Designing a minibinder against a Meloidogyne L-fucosyltransferase

The starting design was a 63-residue minibinder modelled against an L-fucosyltransferase from the nematode Meloidogyne.

Target: MGILAEIKKVDINDFYQIFQSPNSPLLIGIHARHGIDLTMHQRNQRYGHTVATSEYYKNAMEFFTKKIKNNLIIFLVISDNMSWAKRNIGGIEGSNKRIFIKYLNSGYREIDMAILAKCNHLIISTGTFSWWSAYLLQTKKNNSKIIYFGDWPKKGSLLERIVEKRDYFMPSWIPMK

Starting binder: MRRRYDYDDDEDEEKMFRFQREVKKKFPGKLTKEVIDEMIKYVKKNASPYRANLLVYVLEPLK

Structure prediction before any mutation:
Amino acid sequence: MGILAEIKKVDINDFYQIFQSPNSPLLIGIHARHGIDLTMHQRNQRYGHTVATSEYYKNAMEFFTKKIKNNLIIFLVISDNMSWAKRNIGGIEGSNKRIFIKYLNSGYREIDMAILAKCNHLIISTGTFSWWSAYLLQTKKNNSKIIYFGDWPKKGSLLERIVEKRDYFMPSWIPMK
Amino acid sequence: MRRRYDYDDDEDEEKMFRFQREVKKKFPGKLTKEVIDEMIKYVKKNASPYRANLLVYVLEPLK
């Protein structure tokens, strides 16, 4: 109930139709880190951060829509750059009335992470906010699928040396590009 | 506004990666109510004030 109440506070316009479905909707959280600090700030680029691409999000979303045929699917998009997210994360709905994309701006990172941690599955970005969202979701819900951007950190970078990638991502998490 | 996102991911990343590793090491099993109670205590003691507030907010409703 808490996650639905938080979603209603942020974006309630289409949820009324979703509740009339005979099957519970499947909530797939998407965290999209694409802020100016990540994409343009020299320190982050030199340190070794990479940026998850629109193609990554498309491939990750298609992983779910191809495997899940019998549920309404709601992709819940949370981002520090919502303009980029709206332009680059979407377009897979087609004429399919069972796939919905909602862009949520709660204004508070605490609410954002709480929403992500209560989803059924996650498509995460780079960085620790994504990591905690996925860790807390998966250690509580054992059937959750976590998709992460596999081209992070940049090979040869300082960040690669301090992050033990094999240890950093959980064994059950799924890398995609 | 920008501060809420900037300090989350980019400040003290080595410290944050170490903290993530220590939490995984200390709490390797499933998040039962009892484990969450202990994790909240650990986070309050060992994380920055901002990280602690964030994680406790998310952990409490997961119990």

The binder's first helix lay along the target's aromatic W131, W132 and Y135, with salt bridges to target D167. Its third helix covered target M113, A114 and L136, and a loop paired backbone to backbone with target T139. All structures and outcomes here are computed predictions, and none was measured in the laboratory. Replacements always refer to the binder, and each trial was compared with the parent sequence, the best design up to that point.

Trial 1. In F17→Y/K24→L, the original F17 sat among target W152, L159, I162, V163 and Y168, while K24 lay against W131, Y135 and M170 and formed a salt bridge and a hydrogen bond with D167. Predicted affinity decreased. Leucine kept the packing but neither polar bond, binder R21 also lost its salt bridge, and tyrosine no longer reached I162. Leaving D167 unpaired was a plausible cost, although neither replacement was tested alone.

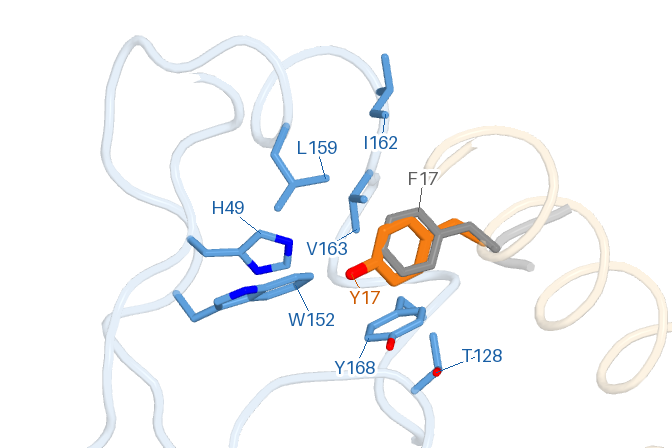
F17→Y beside target W152, L159, I162, V163 and Y168, with the old side chain gray, the new one orange and target residues blue. In every panel, a dashed line is a polar contact in that particular model; some don't hold up in repeat predictions, and the text doesn't count them.

Trial 2. R21→K/L55→W/L62→R altered the salt bridge to target D167, a leucine resting on W132, and a leucine whose backbone bonded to K140. The modelled interface deteriorated sharply, and no reliable placement was found. Tryptophan may have been too bulky, or arginine repelled by K140, but the effects could not be separated.

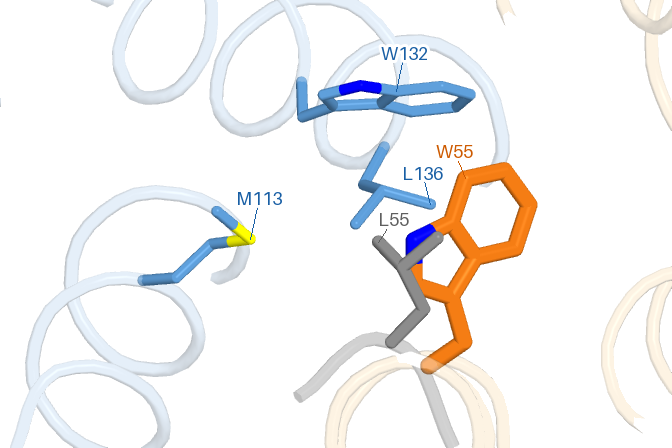
L55→W with target M113, W132 and L136.

Trial 3. Y7→R/K63→Q changed residues that only grazed target R109 and K140, respectively. The pair was predicted to be tolerated, with no real gain. Arginine found no lasting partner and glutamine still just brushed K140, so little seemed to be at stake.

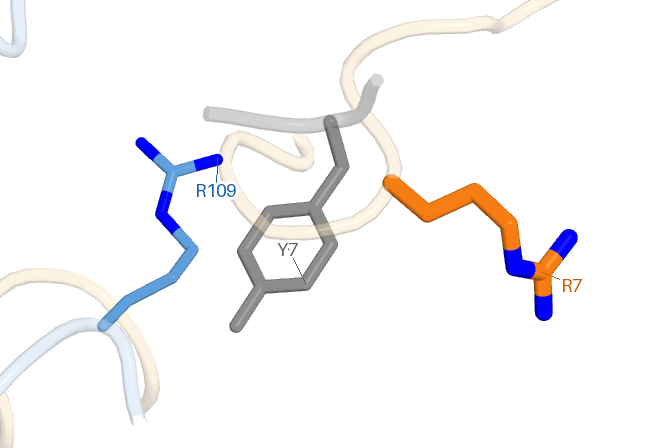
Y7→R near target R109.

Trial 4. D10→L/F27→Q replaced an aspartate with no stable target contact and a phenylalanine whose backbone bonded to target Y135. The variant was expected to be a much weaker binder and could not be positioned with confidence. Glutamine can make the same backbone bond, so the contacts left this unexplained. The phenyl ring may have supported the binder's own loop.

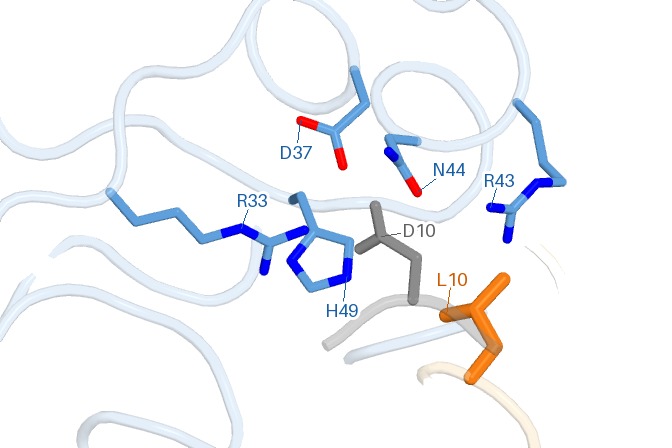
D10→L, laid onto the parent's pose, near target R33, D37, R43, N44 and H49.

Trial 5. F19→M exchanged a ring that rested on target W132. Predicted affinity decreased. Methionine still touched W132, but a flexible chain probably matched the flat indole less well than a rigid, nonpolar ring.

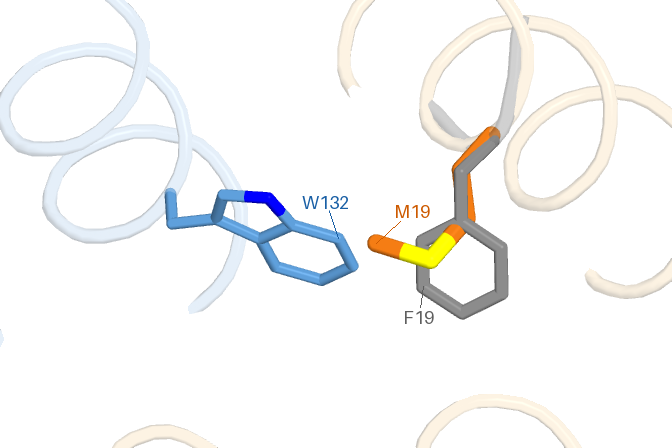
F19→M against target W132.

Trial 6. Y50→S shortened a third-helix residue that had no consistent contact with the target. The modelled interface improved. Serine hydrogen-bonded to target R109, and binder D6 gained a salt bridge to R33. The small side chain may have allowed a closer approach while offering arginine an oxygen. This variant became the parent sequence.

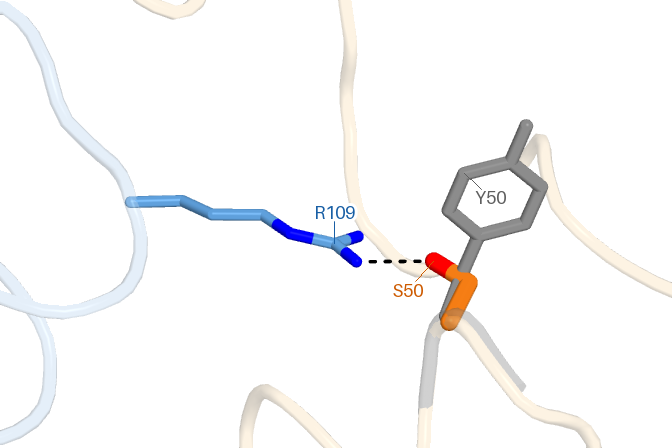
Y50→S beside target R109.

Trial 7. R51→L removed a positive charge at the fringe of target R109. Predicted affinity was essentially unchanged. Leucine settled on target W132, binder E13 paired with R43, and binder L62 reached K118, yet these additions brought no net benefit. The replacement was not kept.

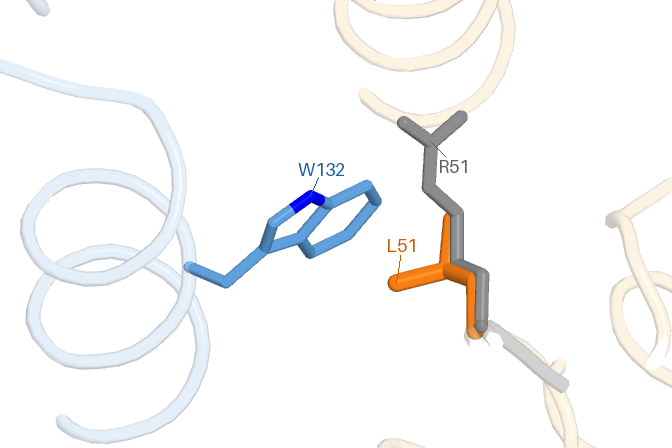
R51→L with target W132.

Trial 8. In M16→Q/K30→L/P61→Q, the methionine had leaned on target T128, while the lysine and proline had only skimmed N142 and K118. The combination was predicted to be advantageous. Q16 added a hydrogen bond to T128, L30 lay against N142, and Q61 met A114 and bonded through its backbone to K118. Binder F17 and Y57 lost touch with W152 and A114, respectively. Removing proline may have steadied the helix end, but no single replacement could be credited. All three entered the parent sequence.

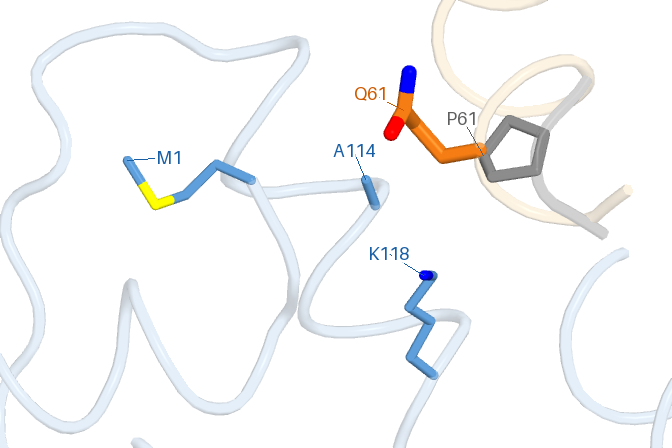
P61→Q near target A114 and K118.

Trial 9. D8→V/V23→E changed an aspartate then salt-bridged to target R33 and a valine nestled against W132 and Y135. Predicted affinity decreased steeply, and the model gave no dependable arrangement. Either losing the charge pair or pushing a carboxylate against aromatic rings could have been responsible.

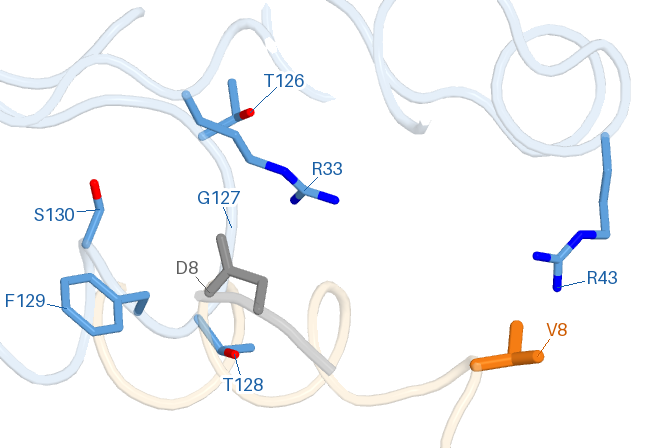
D8→V, laid onto the parent's pose, near target R33, R43 and T126 to S130.

Trial 10. F19→Y added a hydroxyl to the ring lying on target W132. This was predicted to be severely damaging. The binder shifted and tyrosine held no steady contact. Binder Q16 and Q20 lost hydrogen bonds to T128 and Y168, and K24 left W131. Together with the methionine result, this suggested a snug site suited to phenylalanine, with no room for a polar tip.

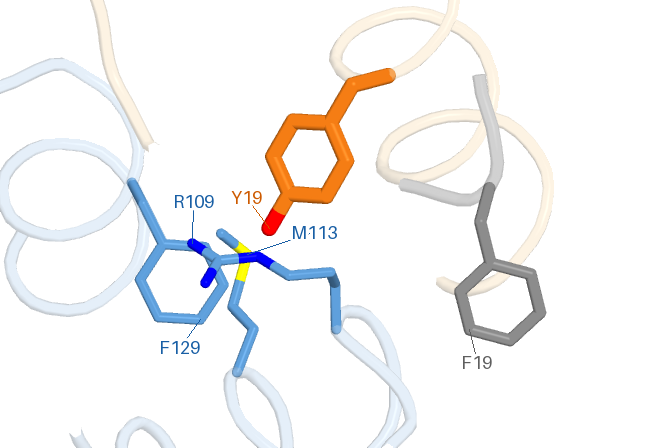
F19→Y, with the old binder laid onto the new pose, near target R109, M113 and F129.

Trial 11. Q16→R/N53→Q/L62→M involved the glutamine bonded to target T128, an asparagine at the edge of E110, and a leucine that touched A117 and bonded through its backbone to K140. A far weaker binder was expected, and its position was uncertain. Arginine may have crowded T128, though the other replacements could also have contributed.

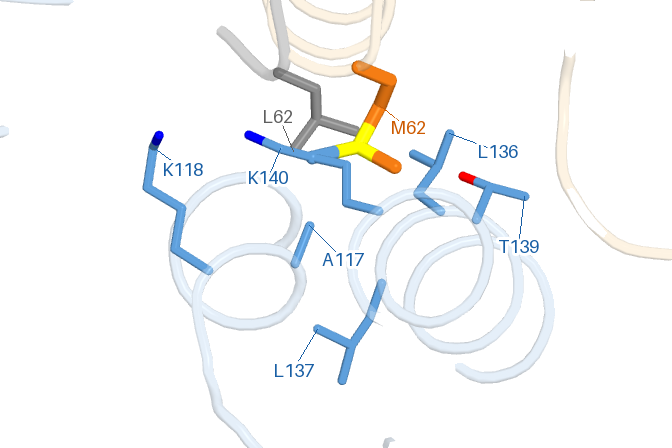
L62→M among target A117, K118, L136, T139 and K140.

Trial 12. Before Y7→R/Y57→T/V58→I, Y7 was modelled against target H31, I78, S79 and F129 and hydrogen-bonded to D112. Y57 covered E110 and I111, and V58 met M113, A114 and L136. The modelled interface deteriorated. Arginine had no stable partner, threonine touched target I3 instead, and isoleucine lost A114. Binder S50 also lost its bonds to R109, despite some new packing elsewhere. Since Y7→R had been tolerated earlier, a poorer fit of the third helix seemed the likelier cause.

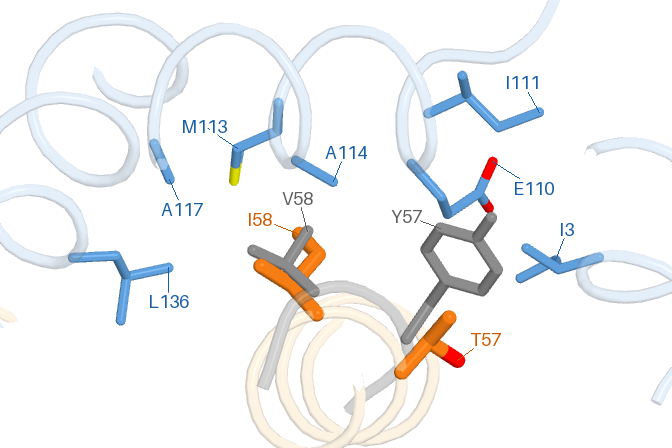
Y57→T/V58→I with target I3, E110, I111, M113, A114 and L136.

Trial 13. M1→L/Y7→F/D10→G altered a methionine on target Y108, the tyrosine bonded to D112, and an aspartate now paired with R33 but close to the like-charged D37. Predicted affinity held about level. Leucine only brushed G107 and Y108, phenylalanine moved to R109, and glycine made no lasting contact. These loop contacts were apparently easy to give up.

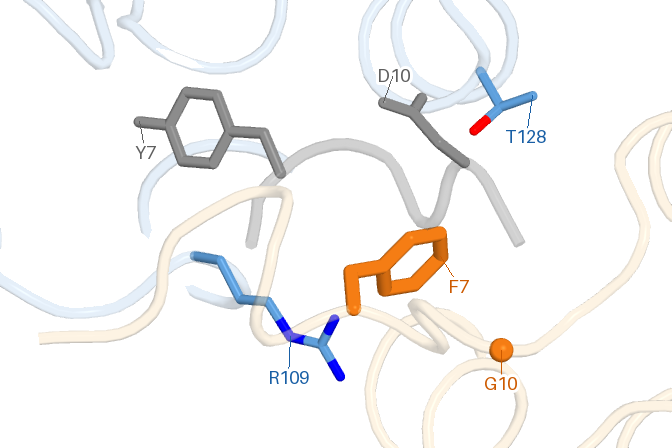
Y7→F/D10→G, with the old binder laid onto the new pose, near target R109 and T128.

Trial 14. V35→E/R51→L replaced a second-helix valine without a steady target contact and an arginine that now bonded to target T128 and lay on W132. Predicted affinity increased. Leucine kept the W132 contact, while glutamate stayed clear of the target. Binder L30 gained K140 and K141, and M39 reached Y135, although L62 lost its backbone bond to K140. Because R51→L alone had been neutral in an earlier parent, the gain may have depended on glutamate or on the intervening replacements. Both were carried forward.

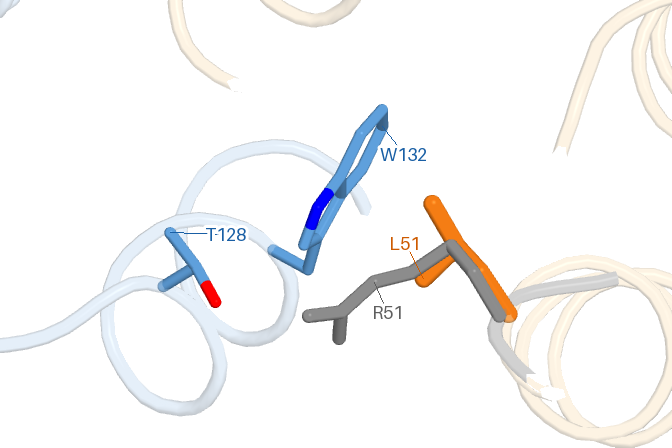
R51→L beside target T128 and W132.

Trial 15. Q20→I/R21→K/K24→L changed a glutamine set against target W131, W132 and Y168, along with both residues salt-bridged to D167. The set was predicted to be highly damaging, and no trustworthy complex emerged. As in the first trial, leucine could not pair with D167, a likely cost, although no replacement was isolated.

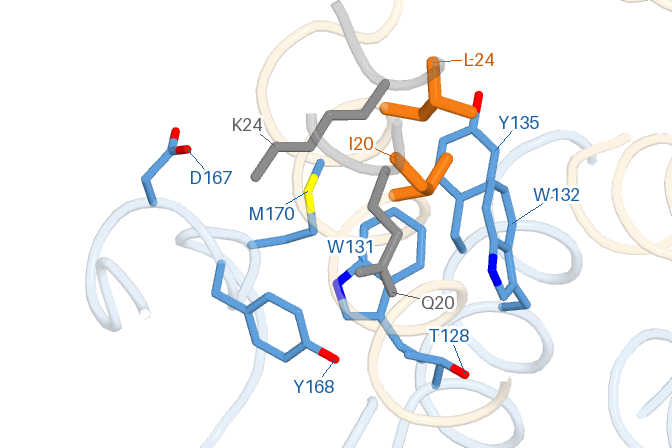
Q20→I/K24→L, laid onto the parent's pose, with target W131, W132, Y135, D167 and Y168.

Trial 16. In R2→Q/Y7→R/D10→Q, the original R2 just reached target G107, and Y7 and D10 had no steady partners in this parent. The modelled interface neither improved nor deteriorated appreciably. The binder shifted, with Q10 against target Y47 and I162, R7 grazing R43, and Q2 free. The loop again appeared adaptable, and the parent sequence was retained.

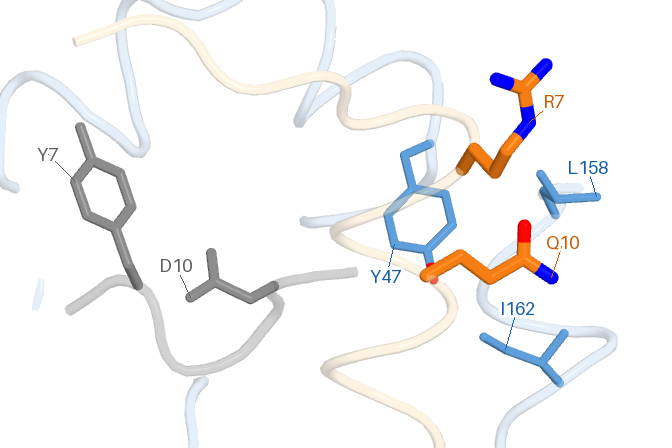
Y7→R/D10→Q, with the old binder laid onto the new pose, near target Y47, L158 and I162.

The best design came from trial 14 and carried M16→Q/K30→L/V35→E/Y50→S/R51→L/P61→Q. It had a confidently modelled interface and was expected to be a much stronger binder than the start.

Final binder: MRRRYDYDDDEDEEKQFRFQREVKKKFPGLLTKEEIDEMIKYVKKNASPSLANLLVYVLEQLK

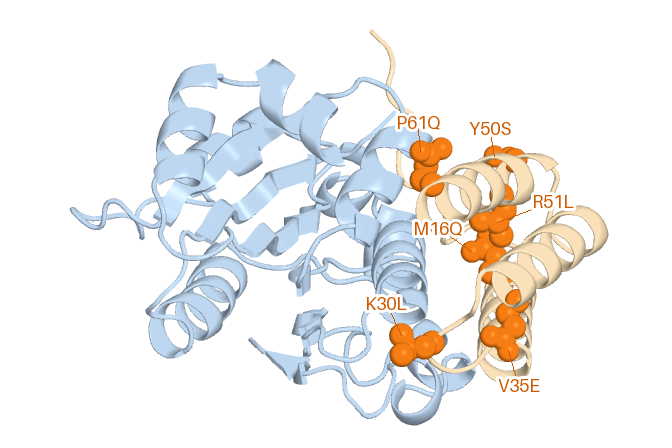
The final complex, with the target pale blue, the binder pale orange and side chains that differ from the start shown as orange spheres.

For this target, the predictions favor close nonpolar packing bordered by matched charges. Target W132 was covered by binder F19, Q20, V23, L51 and L55. The clearest preference was for phenylalanine at 19, where both methionine and tyrosine lowered predicted affinity. Binder F17 occupied the hydrophobic patch around target L159 and I162, while L54, Y57, V58, L59 and L62 lined the surface from E110 to A117 and across L136. Positive R21 and K24 complemented target D167, and the backbones of F27 and L31 bonded to Y135 and T139.

At the margins, the models favor serine at 50 and, as a group, glutamine at 16 and 61 with leucine at 30, although the new hydrogen bonds from 16 and 50 did not persist in the final model. Binder positions 1, 2, 7 and 63 accepted changes without predicted benefit. Combined replacements, which give less certain evidence, argue against leaving D167 unpaired, putting a charge at 23, enlarging 55, or removing the rings at 27 and 57.